Reading an antibody interface on an acyl-CoA thioester hydrolase

The target is an acyl-CoA thioester hydrolase from an alphaproteobacterium, and the sequence shown may be one domain of it. The binder is an antibody Fv, a heavy and a light variable domain. Residues are numbered sequentially along each chain as shown.

Target sequence: MARSDFKFHVTKRVRYAEIDAQRVVFNSRYLEYFDIGITEYWRAAGVYDRWPDHSSPEFHVARAEVDYKVPILLDEEIDICVRASRVGKSSMTFLFELHGAGKDDLRASGQLINVHVAEAQGAPAPVPDEFLFLFEAFEARALRA

Starting design: VH: QVQLQESGAELVRPGASVKLSCKASGYTFTYFPMNWVKQRPGQGLEWIGNIFPNSGYTNYNQKFKDKATLTVDKSSNTAYIQLSSPTSEDSAVYYCTRVFGPKPYWGQGTTLTVSA VL: DIQLTQSPALMSASPGEKVTMTCSASSSITSVYWYQQKPRSSPKPWIYLTSSLFSGVPARFSGSGSGTSYSLTISSMEAEDAATYYCQQLVSAPYTFGGGTKLELK

Structure prediction before any mutation:
């Protein structure tokens, strides 16, 4: 897996509040960075246009994974690289890499496994085709196995 | 009723940049990516690329990366393809198409002729 | 790039005949789409996801296949079915088309 596998990223600057006592980004902040990345990724793919007013298909995170490679420091700009990688019956997997901005400079990698529910607090339901289509068109490949 | 109305036939000289248009109606333009397809006489169909109207994000067939530029104007619900430095190999019919699921739509095609 | 090879390039059929044409992929794919094109017209969506007919397509048409081998079948040829048929994959960009099968009325 390499930075070149990602078509999309969001650049952000690391702020004082994100730093721990060791002067590096605190480990839990990486999940917040993934959330920032996936939000803007969904926006770029057109999700919020297609489903305005928070009406998009509902997903809950079932699993989050982060591999910490190289510390990230205060005031650095980082690229949060995001892509959809695989769709199961009711789940979508999003992959992430964090790099120094504009560089192939891997600081962390990870994934989120999101499960679709048809109603709030409901059981898992198949990923809607209209939702999947946006990401398949964005990634320019099929995502179902 | 969904319609994709393409611009009229074009005759251009080699090297004269050309921009073809595709006006969408009958649906919300920003909901679906727009695709472009080339068809040369006696040859099959070639996918050129797509564009997301909401963000301007594009995917290109590598073959057309240095030839075609896809853009949109959201205020007029119009997609564009611009062809740089046209040659006789660019003479073709160009289609815009909204390709997805049970209701894909194709424009009528724009014939481009690049003369000597 | 995934190449699609259609066979035969040209075929003829009499009214009432069963017609089968094929689309072969250079690597395994999950589905194909089929288009019908008549002279001076844009391609018309015909079959999606290998086997599902678009609205307005006659029931005599069917599609099947998996992996690298796909087919379009007309159970009983009619004059209006004379056209060129293209397959397309939407599995991985570039979204390639087959070279086409021209079907003529005998």
């Amino acid at each position: 897996m390499a930075r070149s596998d990602f078509k999309f990223h969001v650049t952000k600057r690391v702020r004082y509040a994100e730093i721990d006592a060791q002067r590096v980004v605190f480990n839990s902040r990486y999940l917040e960075y993934f959330d920032i990345g996936i939000t803007e990724y969904w926006r770029a793919a057109g999700v919020y246009d297609r489903w305005p007013d928070h009406s998009s298909p509902e997903f809950h995170v079932a699993r989050a994974e982060v591999d910490y490679k190289v510390p990230i420091l205060l005031d650095e700009e980082i690229d949060i690289c995001v892509r959809a990688s695989r769709v199961g019956k009711s789940s979508m997997t999003f992959l992430f890499e964090l790099h120094g901005a504009g560089k192939d400079d891997l600081r962390a990698s990870g994934q989120l496994i999101n499960v679709h529910v048809a109603e709030a607090q409901g059981a898992p339901a198949p990923v809607p085709d209209e939702f999947l289509f946006l990401f398949e068109a964005f990634e320019a490949r099929a995502l179902r196995a | 009723q969904v319609q994709l109305q393409e611009s009229g036939a074009e005759l251009v000289r080699p090297g004269a940049s050309v921009k073809l248009s595709c006006k969408a109606s009958g649906y919300t333009f920003t909901y679906f990516p727009m695709n472009w397809v080339k068809q040369r006489p006696g040859q099959g169909l070639e996918w050129i690329g797509n564009i997301f109207p909401n963000s301007g994000y594009t995917n290109y067939n590598q073959k057309f990366k240095d030839k075609a530029t896809l853009t949109v104007d959201k205020s007029s619900n119009t997609a564009y393809i611009q062809l740089s430095s046209p040659t006789s190999e660019d003479s073709a019919v160009y289609y815009c198409t909204r390709v997805f699921g049970p209701k894909p739509y194709w424009g009528q095609g724009t014939t481009l002729t690049v003369s000597a | 790039d995934i190449q699609l090879t259609q066979s035969p390039a040209l075929m003829s059929a009499s009214p009432g005949e069963k017609v089968t044409m094929t689309c072969s992929a250079s690597s395994s794919i999950t589905s194909v789409y089929w288009y019908q094109q008549k002279p001076r017209s844009s391609p018309k969506p015909w079959i999606y996801l290998t086997s599902s007919l678009f609205s307005g397509v006659p029931a005599r048409f069917s599609g099947s296949g998996s992996g690298t081998s796909y087919s379009l079948t007309i159970s009983s040829m009619e004059a209006e079915d004379a056209a060129t048929y293209y397959c397309q994959q939407l599995v991985s960009a570039p979204y390639t088309f087959g070279g086409g099968t021209k079907l003529e009325l005998k």

Every structure and every binding outcome described here was computed from models of the target and binder together; none was measured.

The first round paired two mutations, Asn54Lys in the second heavy-chain loop (CDR-H2) and Ala93Trp in the third light-chain loop (CDR-L3). The prediction was a draw with the template, the best design so far, which here was the starting design and which stayed in place. In the template, the side chain of heavy Asn54 hydrogen-bonded to the backbone of target Arg43 and Ala44 and lay against Asp49, while light Ala93 paired backbone to backbone with Ala140. In the variant, Lys54 lay against Thr11 and Trp93 against Ser4. The whole antibody had settled differently on the target, so the tie says little about either position in the original arrangement.

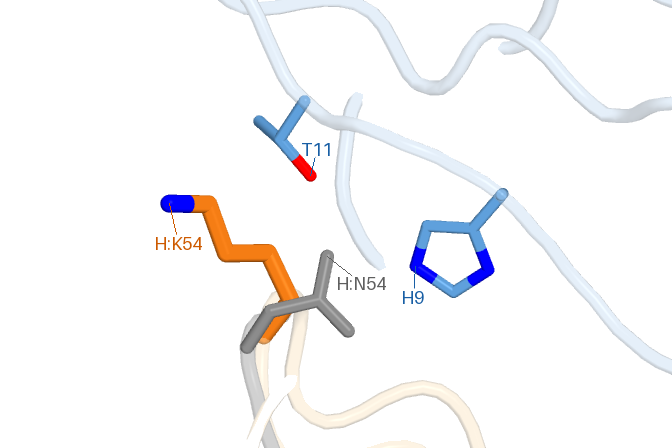
Close-up of heavy Asn54Lys, with the old binder laid onto the new pose; the old side chain is gray, the new one orange, and target residues His9 and Thr11 are blue. In every panel, a dashed line is a polar contact in that particular model; the text goes by what most predictions agree on, which may be fewer bonds.

The second round made one mutation, Asn59Lys, also in CDR-H2 of the heavy chain. It brought a large predicted loss, and the template was kept. Asn59 had been a busy residue: its side chain hydrogen-bonded to target Lys7 and to the backbone of Ala137 and Phe138, and it touched Ala140. The model could not place Lys59 reliably. A likely reason is charge, since the mutation set a second positive group close to Lys7.

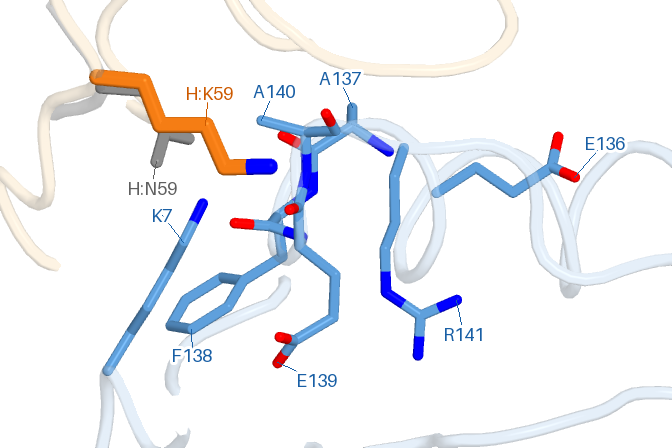
Close-up of heavy Asn59Lys, with the variant laid onto the earlier design's pose, near target residues Lys7, Ala137, Phe138 and Ala140.

Next came Phe100Tyr in the third heavy-chain loop (CDR-H3), together with Tyr95Phe in CDR-L3 of the light chain. The modelled interface improved, and both mutations entered the template. The listed contacts hardly moved: heavy residue 100 still packed against target Phe133, and light residue 95 still rested on Ala140. Each swap kept an aromatic ring and only added or removed a hydroxyl. The contacts therefore do not explain the gain, and the round cannot say which mutation produced it.

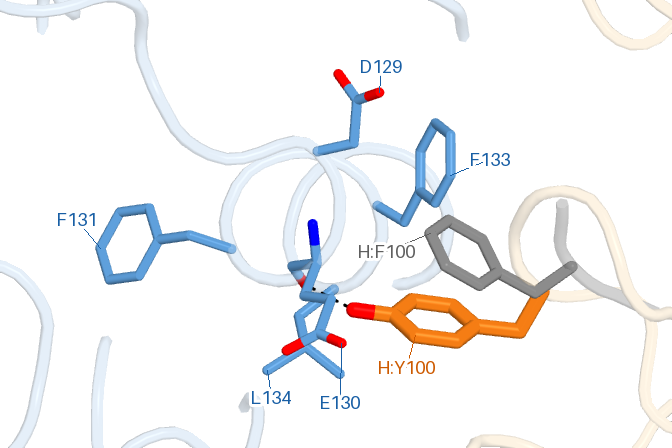
Close-up of heavy Phe100Tyr, near target residues Glu130 and Phe133.

Round four combined Tyr57Ser in CDR-H2 with Tyr100Phe in CDR-H3, both in the heavy chain. The modelled interface deteriorated badly, and the template was unchanged. Tyr57 had packed on target Phe138 and Tyr100 on Phe133; neither replacement could be positioned with confidence. Serine is small and polar, so it probably could not replace the aromatic packing against Phe138. Phe100 had already served in the starting design, but the two mutations were not separated here.

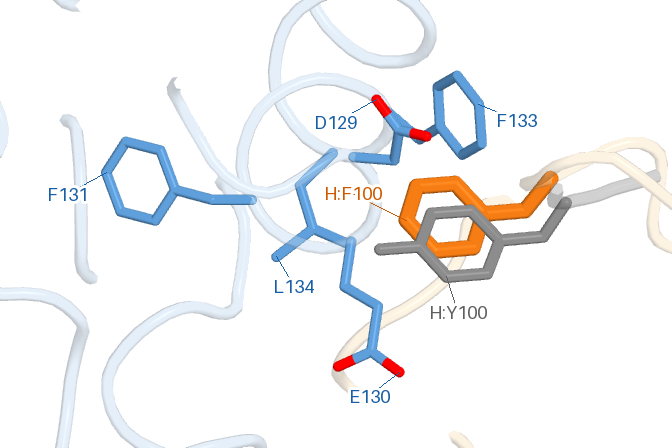
Close-up of heavy Tyr100Phe, with the variant laid onto the earlier design's pose, near target residues Glu130 and Phe133.

The fifth round joined heavy Tyr57Arg to light Ala93Ser. Again the predicted loss was large, and the template stood. Tyr57 lost its packing on Phe138, and Ala93 its backbone pairing with Ala140, because the model offered no dependable placement for either new residue. Arginine is charged where the tyrosine was aromatic, and it would sit in the neighbourhood of target Lys7, which may have made it unwelcome. How much the light-chain mutation contributed is unknown.

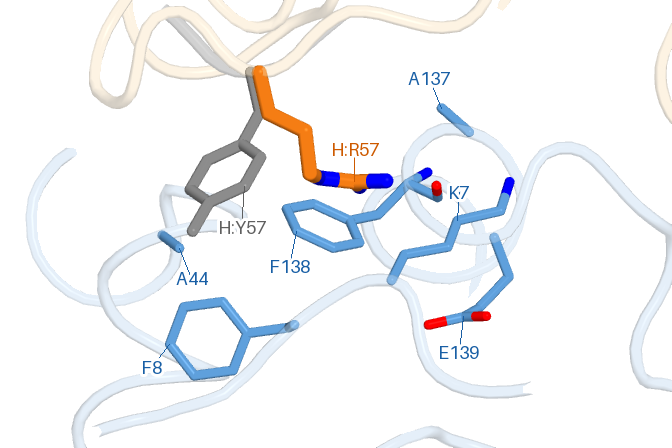
Close-up of heavy Tyr57Arg, with the variant laid onto the earlier design's pose, near target residues Lys7 and Phe138.

In round six a single heavy-chain mutation, Ser55Met in CDR-H2, was tried. Predicted binding fell sharply, so the template carried on as before. The side chain of Ser55 had hydrogen-bonded to the backbone of target Ala44 and sat snugly against that residue. Methionine is longer and cannot replace serine's hydroxyl in such a bond, which plausibly accounts for the loss; its modelled position was not trustworthy.

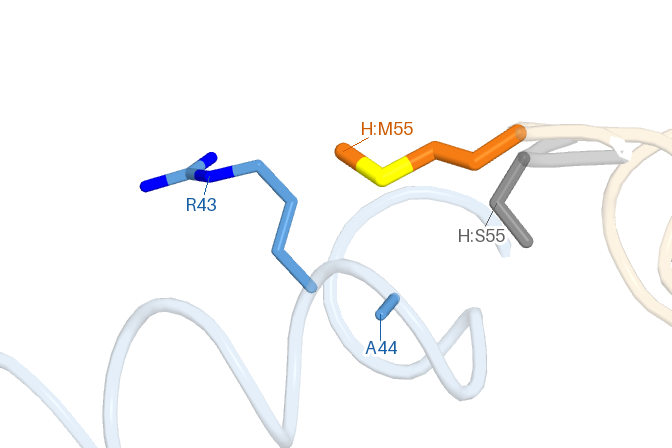
Close-up of heavy Ser55Met, near target residues Arg43 and Ala44.

Round seven returned to heavy position 57 with Tyr57Leu alone. The result was another large predicted loss, and the template did not change. Leucine is hydrophobic, as a partner for target Phe138 might be expected to be, yet the model could not settle it there. The inference is that greasiness is not enough at this position and that the flat aromatic ring matters.

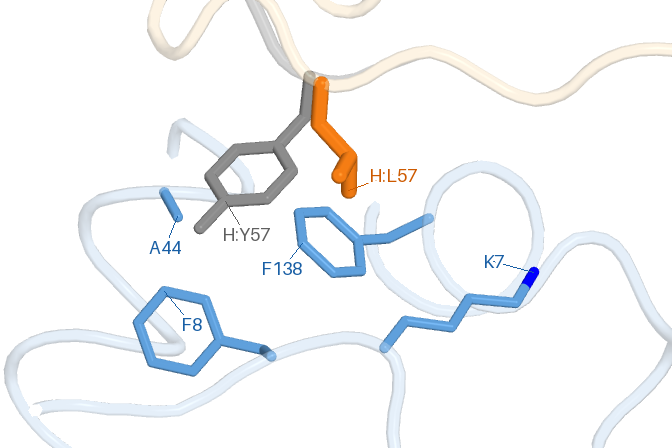
Close-up of heavy Tyr57Leu, with the variant laid onto the earlier design's pose, near target residues Lys7 and Phe138.

The eighth round tested Tyr31Arg in the first heavy-chain loop (CDR-H1). Predicted binding was about level, so the template kept its tyrosine. Tyr31 had packed on target Asp49 and Arg50. Arg31 held both contacts and added a side-chain hydrogen bond to the backbone of Asp49, but it also brought its positive charge close to that of Arg50. The new bond and the repulsion may roughly have cancelled.

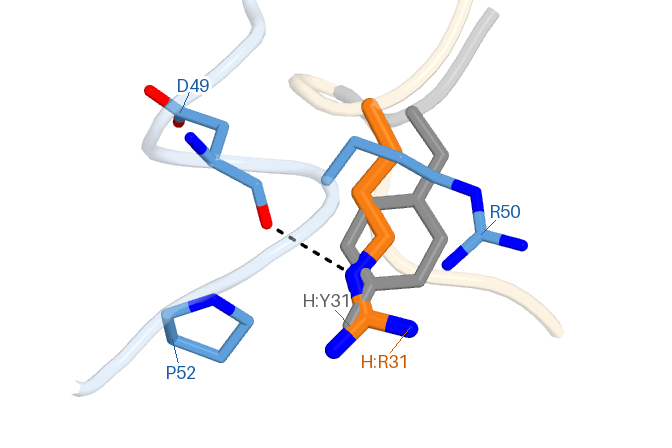
Close-up of heavy Tyr31Arg, near target residues Asp49 and Arg50.

Round nine made two heavy-chain mutations in CDR-H2, Asn54Tyr and Tyr57Ile. The modelled interface was much weaker, and the template remained. Asn54 had bonded through its side chain to the backbone of target Arg43, and Tyr57 had covered Phe138; the model placed neither substitute convincingly. Isoleucine, like leucine, lacks an aromatic ring, which may be part of the trouble. The larger Tyr54 could have contributed too, and the pairing leaves its share open.

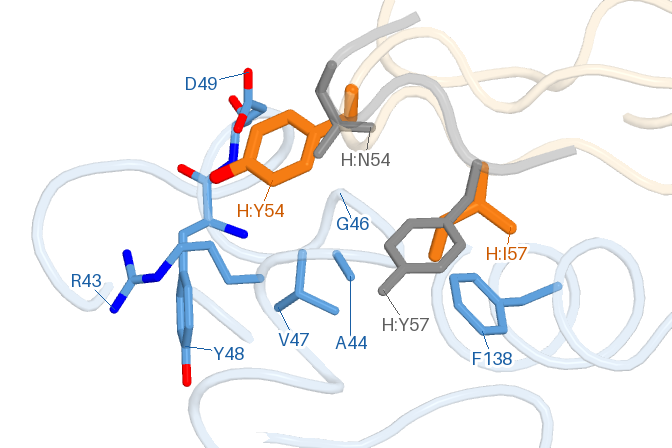
Close-up of heavy Asn54Tyr and Tyr57Ile, with the variant laid onto the earlier design's pose, near target residues Arg43, Asp49 and Phe138.

The tenth round put heavy Phe52Leu, in CDR-H2, together with light Thr30Phe, in the first light-chain loop (CDR-L1). A steep predicted loss followed, with no change to the template. Phe52 had filled a patch formed by target Ala45, Ala137 and Phe138, whereas Thr30 made only slight contact with Ala145. Neither new side chain had a reliable position. Leucine's smaller, non-aromatic side chain may have covered the patch poorly, but the bulky Phe30 cannot be ruled out as a cause.

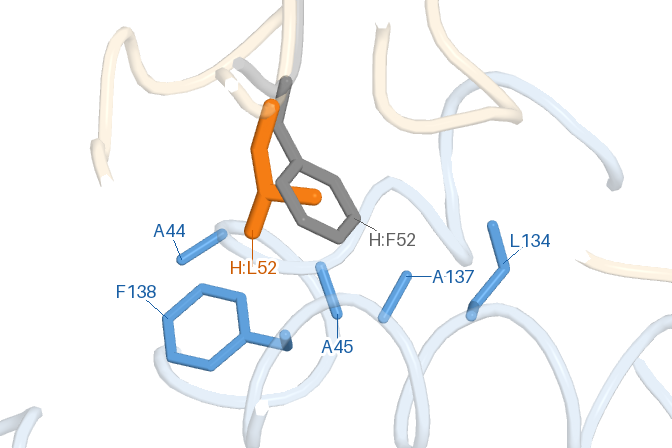
Close-up of heavy Phe52Leu, with the variant laid onto the earlier design's pose, near target residues Ala45, Ala137 and Phe138.

Round eleven combined heavy Ser55Gly with light Ser92Lys, the latter in CDR-L3. Predicted affinity dropped heavily, and the template was retained. Glycine has no side chain with which to bond to the backbone of target Ala44, and that contact vanished. Lys92, in place of a serine that had only grazed Ala140 and Arg141, now lay against the like-charged Arg141. The antibody also shifted, losing the side-chain bonds from heavy Asn50 to the backbone of Ala137 and from heavy Asn54 to that of Arg43. The missing serine hydroxyl is a plausible cause, though not an isolated one.

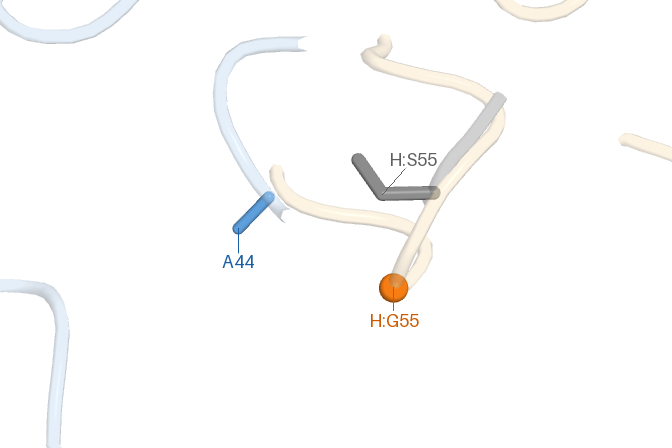
Close-up of heavy Ser55Gly, near target residue Ala44.

Round twelve tried Tyr57Val by itself in the heavy chain. The prediction was much worse than the template, which was kept. The packing of Tyr57 on target Phe138 had no dependable successor in the model. Valine is smaller than tyrosine and has no ring, so it probably leaves Phe138 poorly covered.

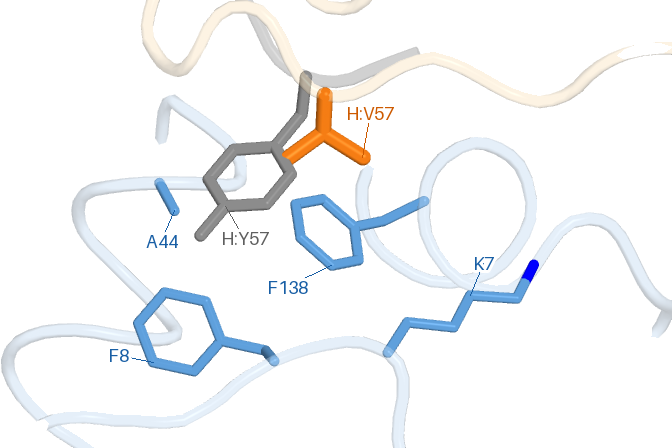
Close-up of heavy Tyr57Val, with the variant laid onto the earlier design's pose, near target residues Lys7 and Phe138.

The thirteenth round made two heavy-chain mutations, Phe32Tyr in CDR-H1 and Tyr57Trp in CDR-H2. It gave a clear predicted gain, and both went into the template. Phe32 had made no lasting contact with the target; Tyr32 hydrogen-bonded to Glu130 and packed on it. Trp57 covered Lys7, Phe8 and Phe138 and bonded through its side chain to the backbone of Phe138. The unaltered Tyr100 also gained a hydrogen bond to Glu130. The added polar contacts fit the improvement, but the share of each mutation is unresolved.

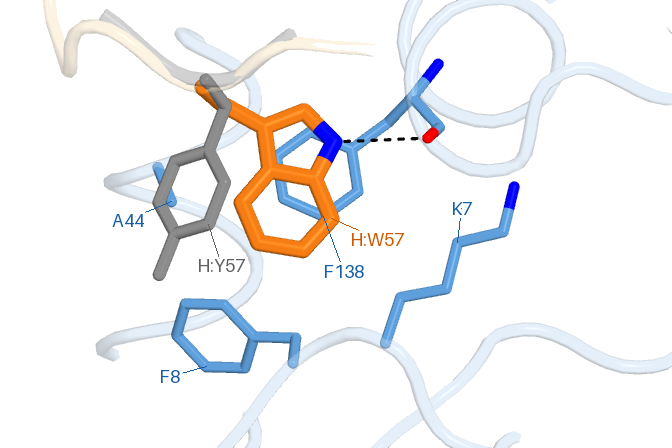
Close-up of heavy Tyr57Trp, near target residues Lys7, Phe8 and Phe138.

Round fourteen changed only that new residue, with Trp57Phe in the heavy chain. The modelled interface improved once more, and Phe57 joined the template. It kept the packing on target Lys7 and Phe138 but gave up the contact with Phe8 and the hydrogen bond to the backbone of Phe138. A count of contacts would have suggested the reverse. Perhaps the smaller ring simply fits better, but the contacts do not show why.

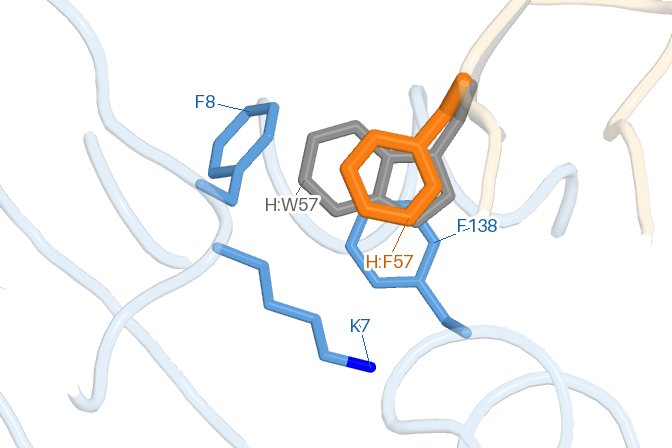
Close-up of heavy Trp57Phe, near target residues Lys7, Phe8 and Phe138.

Round fifteen made two light-chain mutations, Thr30Ser in CDR-L1 and Ser92Asn in CDR-L3. No real change was predicted, and the template stayed. Thr30 had brushed target Ala145, and Ser30 brushed Ala142 instead; residue 92 kept its light touch on Ala140 and Arg141. Heavy Pro33 lost its packing on Phe133. All four light-chain residues are small or modest in size and polar, and with contacts this slight a near tie is unsurprising.

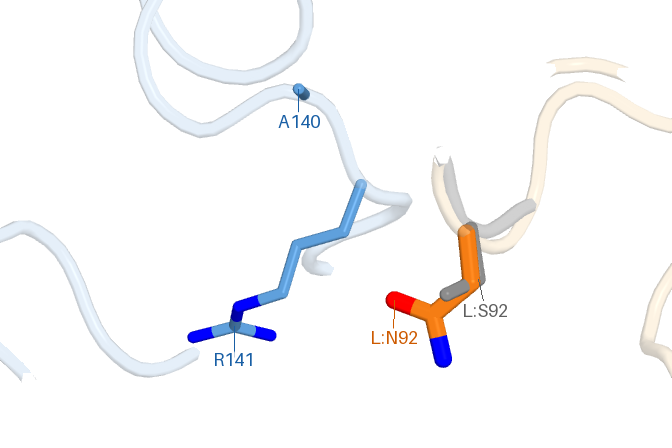
Close-up of light Ser92Asn, near target residues Ala140 and Arg141.

The template after round fourteen was thus the best design overall, and its predicted binding was far better than that of the starting design. It carries Phe32Tyr, Tyr57Phe and Phe100Tyr in the heavy chain and Tyr95Phe in the light chain.

Final design: VH: QVQLQESGAELVRPGASVKLSCKASGYTFTYYPMNWVKQRPGQGLEWIGNIFPNSGFTNYNQKFKDKATLTVDKSSNTAYIQLSSPTSEDSAVYYCTRVYGPKPYWGQGTTLTVSA VL: DIQLTQSPALMSASPGEKVTMTCSASSSITSVYWYQQKPRSSPKPWIYLTSSLFSGVPARFSGSGSGTSYSLTISSMEAEDAATYYCQQLVSAPFTFGGGTKLELK

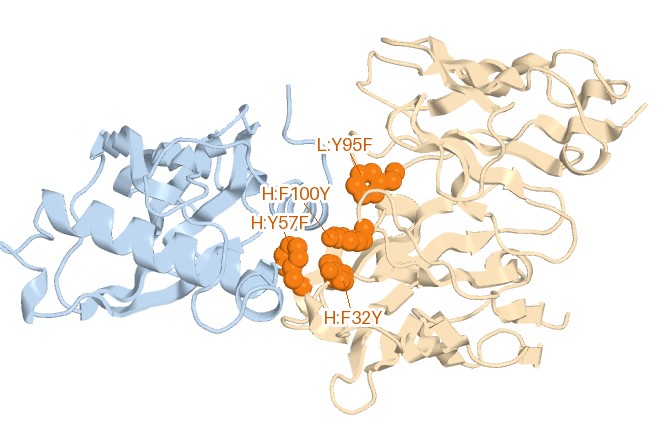
The whole final complex, with the target pale blue, the binder pale orange, and the side chains that differ from the start shown as orange spheres.

For this target, the predictions favor a heavy chain that does most of the work, largely through CDR-H2. Position 57 wants an aromatic side chain against target Phe138 and Lys7. Phenylalanine was preferred to tryptophan in a direct comparison, leucine and valine failed alone, and serine, arginine and isoleucine failed in company. Position 55 wants serine, small and able to bond to the backbone of Ala44; methionine failed alone and glycine alongside another mutation. Position 59 wants asparagine, and lysine beside Lys7 is best avoided. Phenylalanine at 52 suits the patch of Ala45, Ala137 and Phe138, although leucine was tested only in a pair.

Asparagine at 50 and 54 bonds to the target backbone, but position 50 was never varied and 54 never on its own. Tyrosines at 32 and 100 are favored near Glu130, with the credit still shared among paired mutations. Position 31 accepts tyrosine or arginine about equally. In the light chain, Val91 and Ala93 pair through their backbones with Ala142 and Ala140, and Phe95 rests on Ala140, while modest polar changes at 30 and 92 appear to matter little. The general caution is to avoid aliphatic or charged replacements for the aromatic residue at 57, and not to judge a mutation by its number of contacts alone.